Substitutions in a nanobody against a conserved Pyrobaculum protein

The starting design is a nanobody that sits with its CDR2 and CDR3 loops, and some framework residues, against strands, loops and a helix of its target. That target is a Pyrobaculum protein described as conserved within P. aerophilum, or possibly one domain of it.

Target sequence: MRKYVILLGIGGVGKTTLVYRLAGIVNPPAPTKRPGIYRVFAKGEWYYILDVPGQYVNDIVDTVSRIIHIFFDRALLVYDLTRADTLYALYEIAEKLCLYHKCLSAAEIWVVGNKRDLAARLGVEHKPDLSKLNAQRYVKISAIYDPLERLMELLP

Starting design: DVQLVESGGGLVQPGGSLRLSCAASGFTFGSYSMGWFRQAPGKEREFIGAIDSSGDIFFYAVSVKGRFTISRDNSKNTLYLQMNSLRPEDTAVYYCAADRGLFNIAIGDGDYWGQGTLVTVSS

In silico complex, binder last:
Amino acid sequence: MRKYVILLGIGGVGKTTLVYRLAGIVNPPAPTKRPGIYRVFAKGEWYYILDVPGQYVNDIVDTVSRIIHIFFDRALLVYDLTRADTLYALYEIAEKLCLYHKCLSAAEIWVVGNKRDLAARLGVEHKPDLSKLNAQRYVKISAIYDPLERLMELLP
Amino acid sequence: DVQLVESGGGLVQPGGSLRLSCAASGFTFGSYSMGWFRQAPGKEREFIGAIDSSGDIFFYAVSVKGRFTISRDNSKNTLYLQMNSLRPEDTAVYYCAADRGLFNIAIGDGDYWGQGTLVTVSS
């Protein structure tokens, strides 16, 4: 059975690094500003990851509003553990979708705090309010340093 | 010239099945992603499903997941939509679309569009 994952977060949160690790992409030739659909084989199954492009909240909202009708088994909402503005961007994305379009819908919504390595080094960590995102789970990762098996646990 | 010609529409009872075809010509079919869309009178066009050029990646709108199956046969330059468990709300004109990017299909930005085939689900 095929599983579908949407991946979103504003620029600088390490979303591209995560997608490349999961997809086995070692030397990407270009920036990730173009939308992409990546096929990943993990845990004996095929996963299809839609990587939503965008540097800013409105870029993400505009793209998601046009694909809100697509079914996803999981939504991964990525922020940088060390940067509060990237977490508040997730809240704003969710709020704008509900107010002006259709609330984000997936079978499960998880919040992903990235850059756990940097957060530990700096002693700074911003924790999410899952209810503001209608999220069922919170996971902390390092997209750069966590073993691939750990990152694959993000897939449903 | 590029042509996408849908066929297989018709009148069907609720719970019934139909298989739509989209015959493509005038471009390298195997290099394009394809999609199905529908439009009921007075409503906006609705995404149904998309499939990449090789047929390896495909996904569906929430409204049809589990009931509709998109497929393609690159040797016949043809896209298919198998529609099962049809409901009155599936009544619409169904269109196929082509674009080089699968994501562009998903957001409704197809390069080429067919003229559509009417599906009516009614008792």

Nothing here is measured in a laboratory: every structure and every outcome is a computed prediction. Residues are numbered sequentially along each chain, not by an antibody scheme.

In CDR2, Asp56 forms a salt bridge with target Arg39, while Ile57, Phe58 and Phe59 cover a surface that includes target Arg2, Tyr4, Ile37 and Tyr48. Framework residues Tyr60 and Val62 make backbone hydrogen bonds to target Phe71 and His69. CDR3 reaches from target Pro35 and Ile37 to the helix bearing Thr63, Arg66 and Ile67. Each variant is built on the best design so far and compared with it, and substitutions carry forward only where stated.

The first variant puts leucine in place of Ile57 and aspartate in place of Leu102, and predicted binding drops. Ile57 normally rests on target Ile37, Arg39 and Tyr48, and Leu102 also meets Ile37. The variant has no reliable pose, so its new contacts are unknown. Either substitution could disturb the nonpolar cover over Ile37.

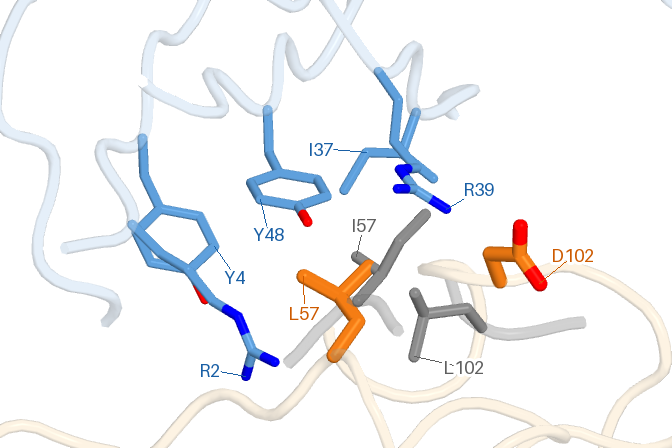
Leucine in place of Ile57 and aspartate in place of Leu102, with old side chains gray, new ones orange, and target residues including Ile37, Arg39 and Tyr48 blue. Only one of the repeated predictions is pictured each time, with dashes for its possible hydrogen bonds; only those that persist from model to model count as bonds in the text.

With aspartate in place of Ile107 and glutamine in place of Asp109, modelled binding is impaired. Ile107 lies against target Arg66 and Ile67, and Asp109 pairs with the charge of Arg66. The variant cannot be placed with confidence, but it gives up both a hydrophobic side chain and the original salt bridge partner, and either loss may matter.

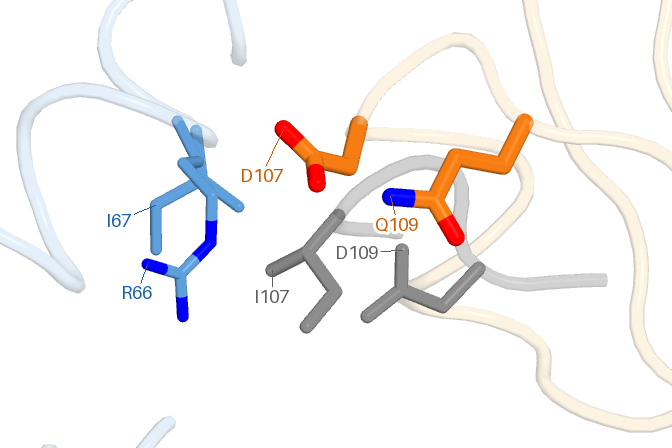
Aspartate in place of Ile107 and glutamine in place of Asp109, beside target Arg66 and Ile67.

For glycine in place of Ile57 and threonine in place of Phe58, the predicted outcome is a loss of affinity. Phe58 leans on target Arg2 and has a backbone hydrogen bond with target Tyr4. No dependable structure emerges for the variant. Both substitutions remove bulk, and glycine may also loosen CDR2.

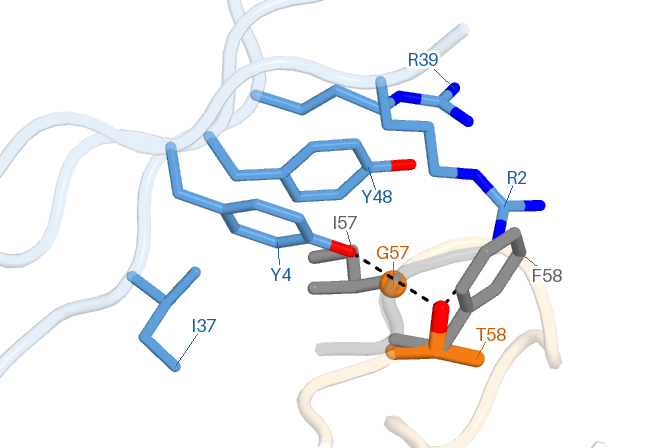
Glycine in place of Ile57 and threonine in place of Phe58, with target Arg2, Tyr4, Ile37, Arg39 and Tyr48.

Threonine in place of Phe58, on its own, leaves the nanobody a weaker binder in the prediction. The pose is again uncertain. Since threonine can in principle keep a backbone hydrogen bond to target Tyr4, the likelier cost is the aromatic ring that lay against target Arg2.

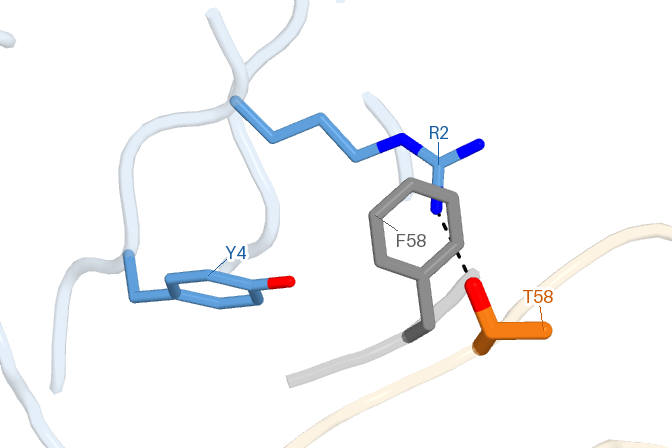
Threonine in place of Phe58, beside target Arg2 and Tyr4.

With valine in place of Phe59, the nanobody is expected to bind more weakly. The phenylalanine spans target Tyr4, Ile37 and Ile70, linking the strands to a neighbouring loop. There is no trustworthy pose to inspect, but valine, although hydrophobic, is probably too short to bridge them.

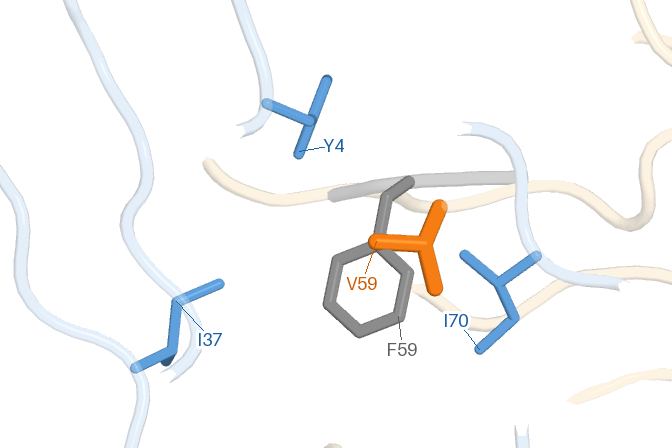
Valine in place of Phe59, among target Tyr4, Ile37 and Ile70.

Computed binding strength with asparagine in place of Ile57 and valine in place of Phe58 is lower than for the best design so far. The new contacts are unresolved. A polar amide plausibly suits target Ile37 less well than isoleucine does, and valine offers target Arg2 no ring, but the two effects cannot be separated.

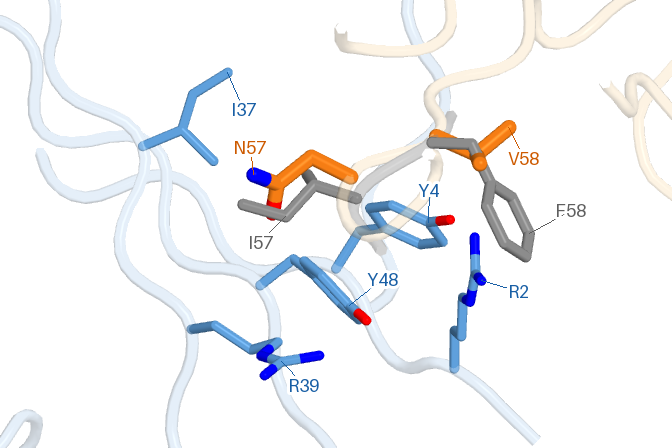
Asparagine in place of Ile57 and valine in place of Phe58, with target Arg2, Tyr4, Ile37, Arg39 and Tyr48.

The next variant has only aspartate in place of Ile107, and predicted binding falls, with no settled pose. An acid near target Arg66 might look attractive. However, arginine has a hydrocarbon stem as well as a charged tip, and target Ile67 is nonpolar, so this position probably serves packing more than charge pairing.

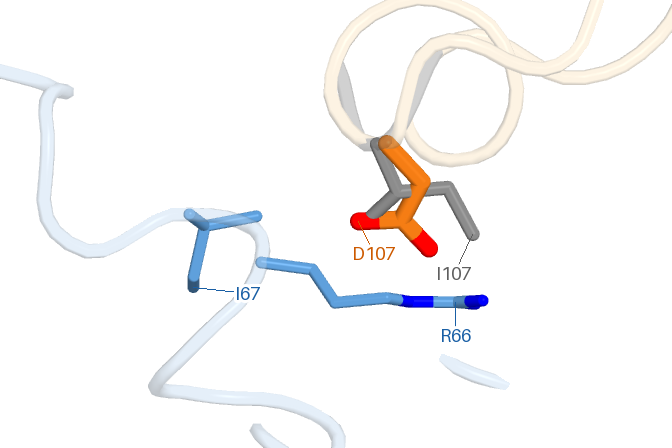
Aspartate in place of Ile107, laid onto the earlier design's pose beside target Arg66 and Ile67.

With aspartate in place of Leu102 alone, modelled binding is impaired. The leucine touches target Ile37, while the aspartate's location is uncertain. A carboxylate would have to shed water to lie on that nonpolar surface, a likely penalty. This substitution could also account for the first variant's result, so leucine at binder position 57 remains unjudged.

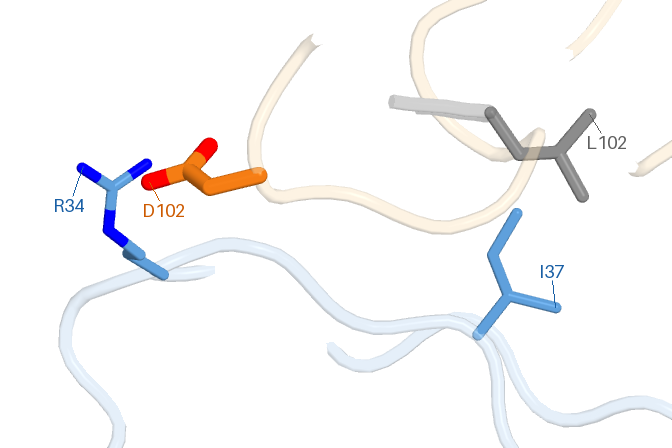
Aspartate in place of Leu102, laid onto the earlier design's pose beside target Arg34 and Ile37.

For tryptophan in place of Ile57, the prediction is a loss of affinity. No convincing pose is found. The large indole may not fit where isoleucine nestles among target Ile37, Arg39 and Tyr48, which suggests that shape matters here as well as hydrophobicity.

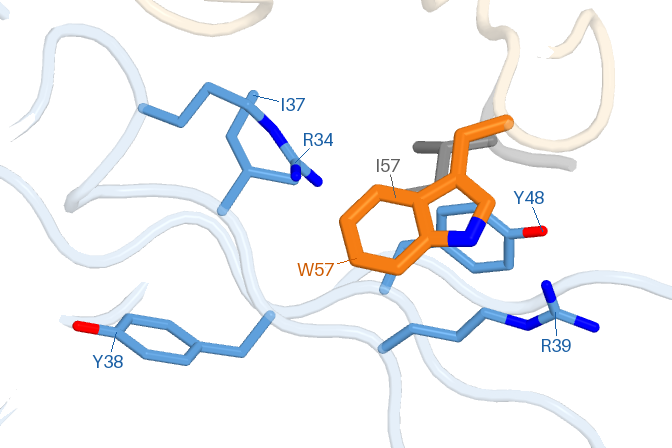
Tryptophan in place of Ile57, with target Arg34, Ile37, Tyr38, Arg39 and Tyr48.

Leucine in place of Ala106 makes the nanobody a far stronger binder in the prediction. Alanine only grazes target Arg66, Ile67, His69 and Ile70, whereas leucine settles against Ile70. The longer side chain appears to fill unused hydrophobic space, outweighing the loss of contact between binder Ile107 and target Ile67. This variant becomes the best design so far, and Leu106 is carried forward.

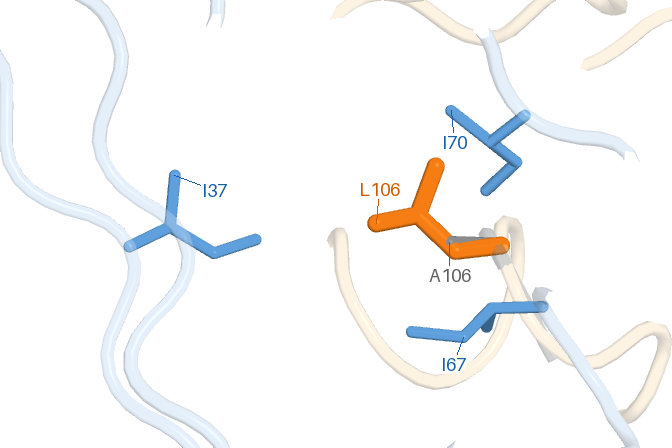
Leucine in place of Ala106, among target Ile37, Ile67 and Ile70.

With glycine in place of Phe59 and proline in place of Phe103, the nanobody is expected to bind far more weakly. Gly59 merely brushes target Tyr4 and no longer reaches Ile37 or Ile70. Pro103 keeps target Pro35 and meets Ile37, but gives up Leu50 and Thr63. CDR2 contacts also shift, with Asp56 trading its packing on target Arg39 for a salt bridge to target Arg2. Removing both rings probably hollows out the interface, though the share of each is unknown.

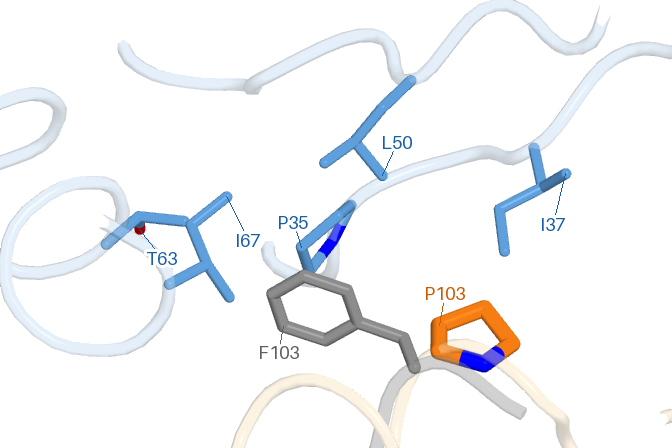
Proline in place of Phe103, with target Pro35, Ile37, Leu50, Thr63 and Ile67.

Computed binding strength with aspartate in place of Gly101 and leucine in place of Ile107 is higher than for the best design so far. Glycine has no steady contact, whereas Asp101 forms a salt bridge with target Arg34. Leu107 rests on target Arg66 as isoleucine did. The new charge pair is a plausible explanation, but neither substitution is tested alone. Both are carried forward.

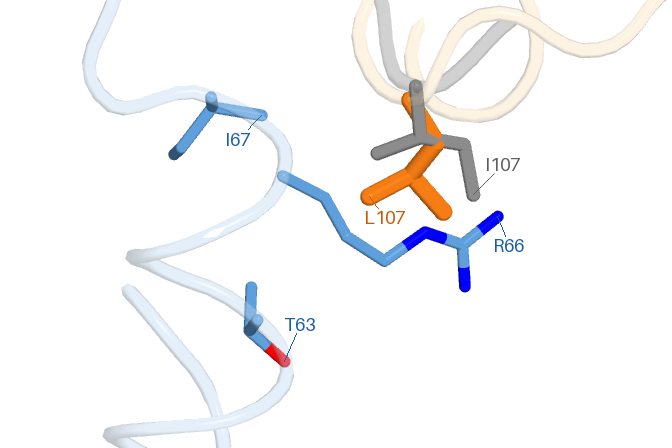
Leucine in place of Ile107, beside target Thr63, Arg66 and Ile67.

Another variant puts glutamate in place of Ile57, and predicted binding drops sharply. Glutamate makes only glancing contact with target Ile37, Arg39 and Tyr48, and forms no salt bridge with the arginine. Binder Asp56 gains a backbone hydrogen bond to target Arg2, but binder Phe58 and Lys65 lose contact with target Tyr48 and Tyr4, respectively. The site seems to need nonpolar packing despite the positive charge nearby.

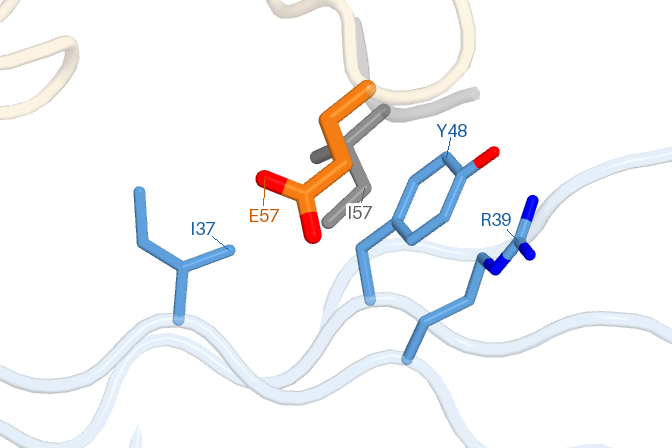
Glutamate in place of Ile57, beside target Ile37, Arg39 and Tyr48.

With proline in place of Ile57 and isoleucine in place of Leu107, modelled binding is impaired. Pro57 touches target Tyr4 and Tyr48 but leaves Ile37 and Arg39, while binder Asp56 rearranges against target Tyr48 and pairs with target Arg2. Ile107 still meets target Arg66. The visible disruption is in CDR2, although the return to Ile107 may contribute.

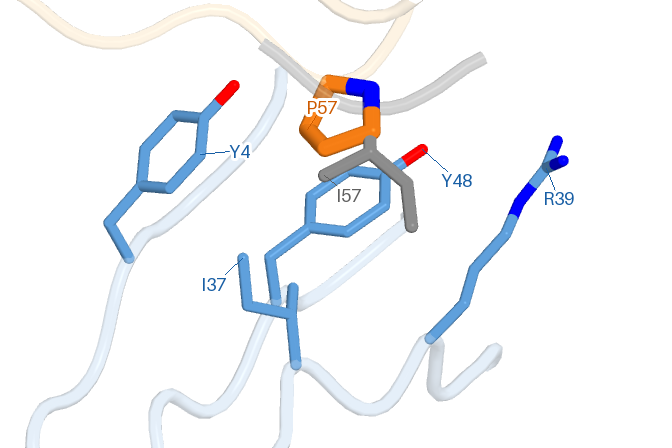
Proline in place of Ile57, with target Tyr4, Ile37, Arg39 and Tyr48.

For phenylalanine in place of Ile57 and methionine in place of Leu102, the predicted outcome is reduced affinity. Phe57 keeps the isoleucine's partners and adds target Tyr38, and Met102 still lies on target Ile37. The contacts do not explain this result, a reminder that touching more of the target need not mean fitting it better.

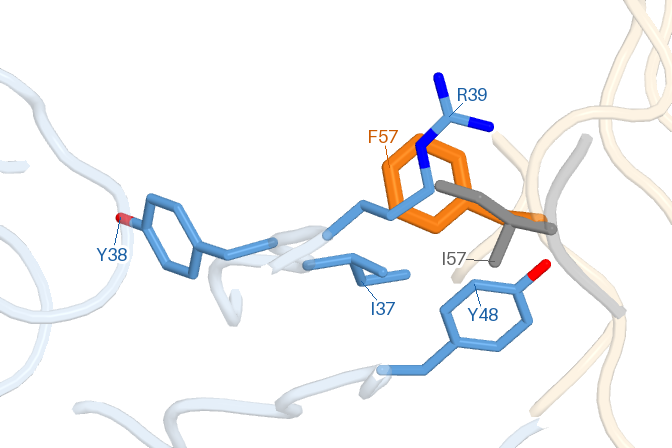
Phenylalanine in place of Ile57, with target Ile37, Tyr38, Arg39 and Tyr48.

Leucine in place of Asp56, arginine in place of Asp101 and aspartate in place of Phe103 together make the nanobody a stronger binder in the prediction. Leu56 loses the salt bridge to target Arg39 but still lies against it, and keeps the backbone hydrogen bond to target Tyr48. Arg101 loses the salt bridge to target Arg34 and packs against it despite their like charges. Asp103 takes over that bridge, staying on target Pro35 while leaving Ile37, Leu50 and Thr63.

Nearby, binder Asn104 gains a hydrogen bond to target Arg34, and binder Leu107 reaches target Pro35. Target Ile37 gains contact with binder Leu106 and loses it with Ile57. CDR3 appears to reorganize around Arg34, with the new acid perhaps offsetting the repulsion between the arginines. No single substitution can take the credit, and all three are kept.

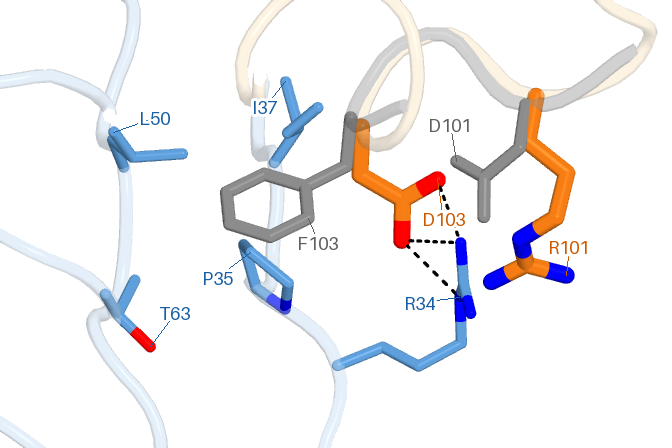
Aspartate in place of Phe103 and arginine in place of Asp101, with target Arg34, Pro35, Ile37, Leu50 and Thr63.

This last variant is the best overall. It differs from the start by Leu56, Arg101, Asp103, Leu106 and Leu107, has a confidently modelled interface, and is predicted to bind far better.

Final design: DVQLVESGGGLVQPGGSLRLSCAASGFTFGSYSMGWFRQAPGKEREFIGAIDSSGLIFFYAVSVKGRFTISRDNSKNTLYLQMNSLRPEDTAVYYCAADRRLDNILLGDGDYWGQGTLVTVSS

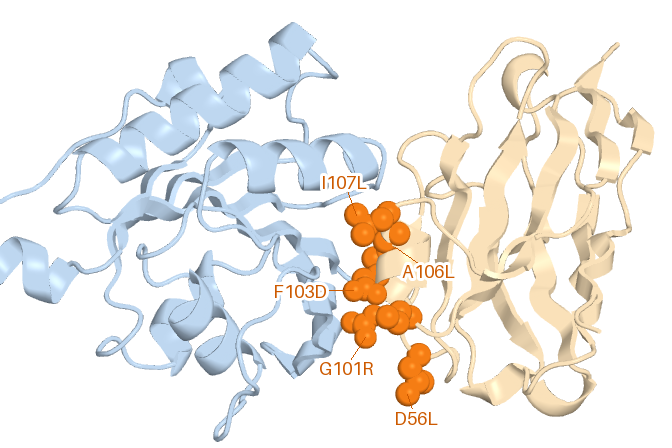
The whole final complex, with the target pale blue, the binder pale orange, and side chains that differ from the start as orange spheres.

Against this target, the predictions favor a hydrophobic centre with charge pairs around it. In CDR2, they favor isoleucine at 57 and phenylalanine at 58 and 59, over the surface around target Tyr4, Ile37 and Tyr48. In CDR3, they favor leucine at 102 on target Ile37, an aliphatic side chain at 107 against target Arg66, and above all leucine at 106 against target Ile70, the clearest individual gain. The framework's backbone hydrogen bonds to target His69 and Phe71 persist, as does the salt bridge from Asp109 to target Arg66, though none is tested in isolation.

The predictions also favor designs that offer target Arg34 an acid, from binder position 101 or 103, although that evidence comes from combined substitutions. They disfavor acids at binder positions 57, 102 and 107, smaller side chains at 58 and 59, and tryptophan at 57. A nearby target arginine is not reason enough to add an acid where a hydrophobic side chain already fits.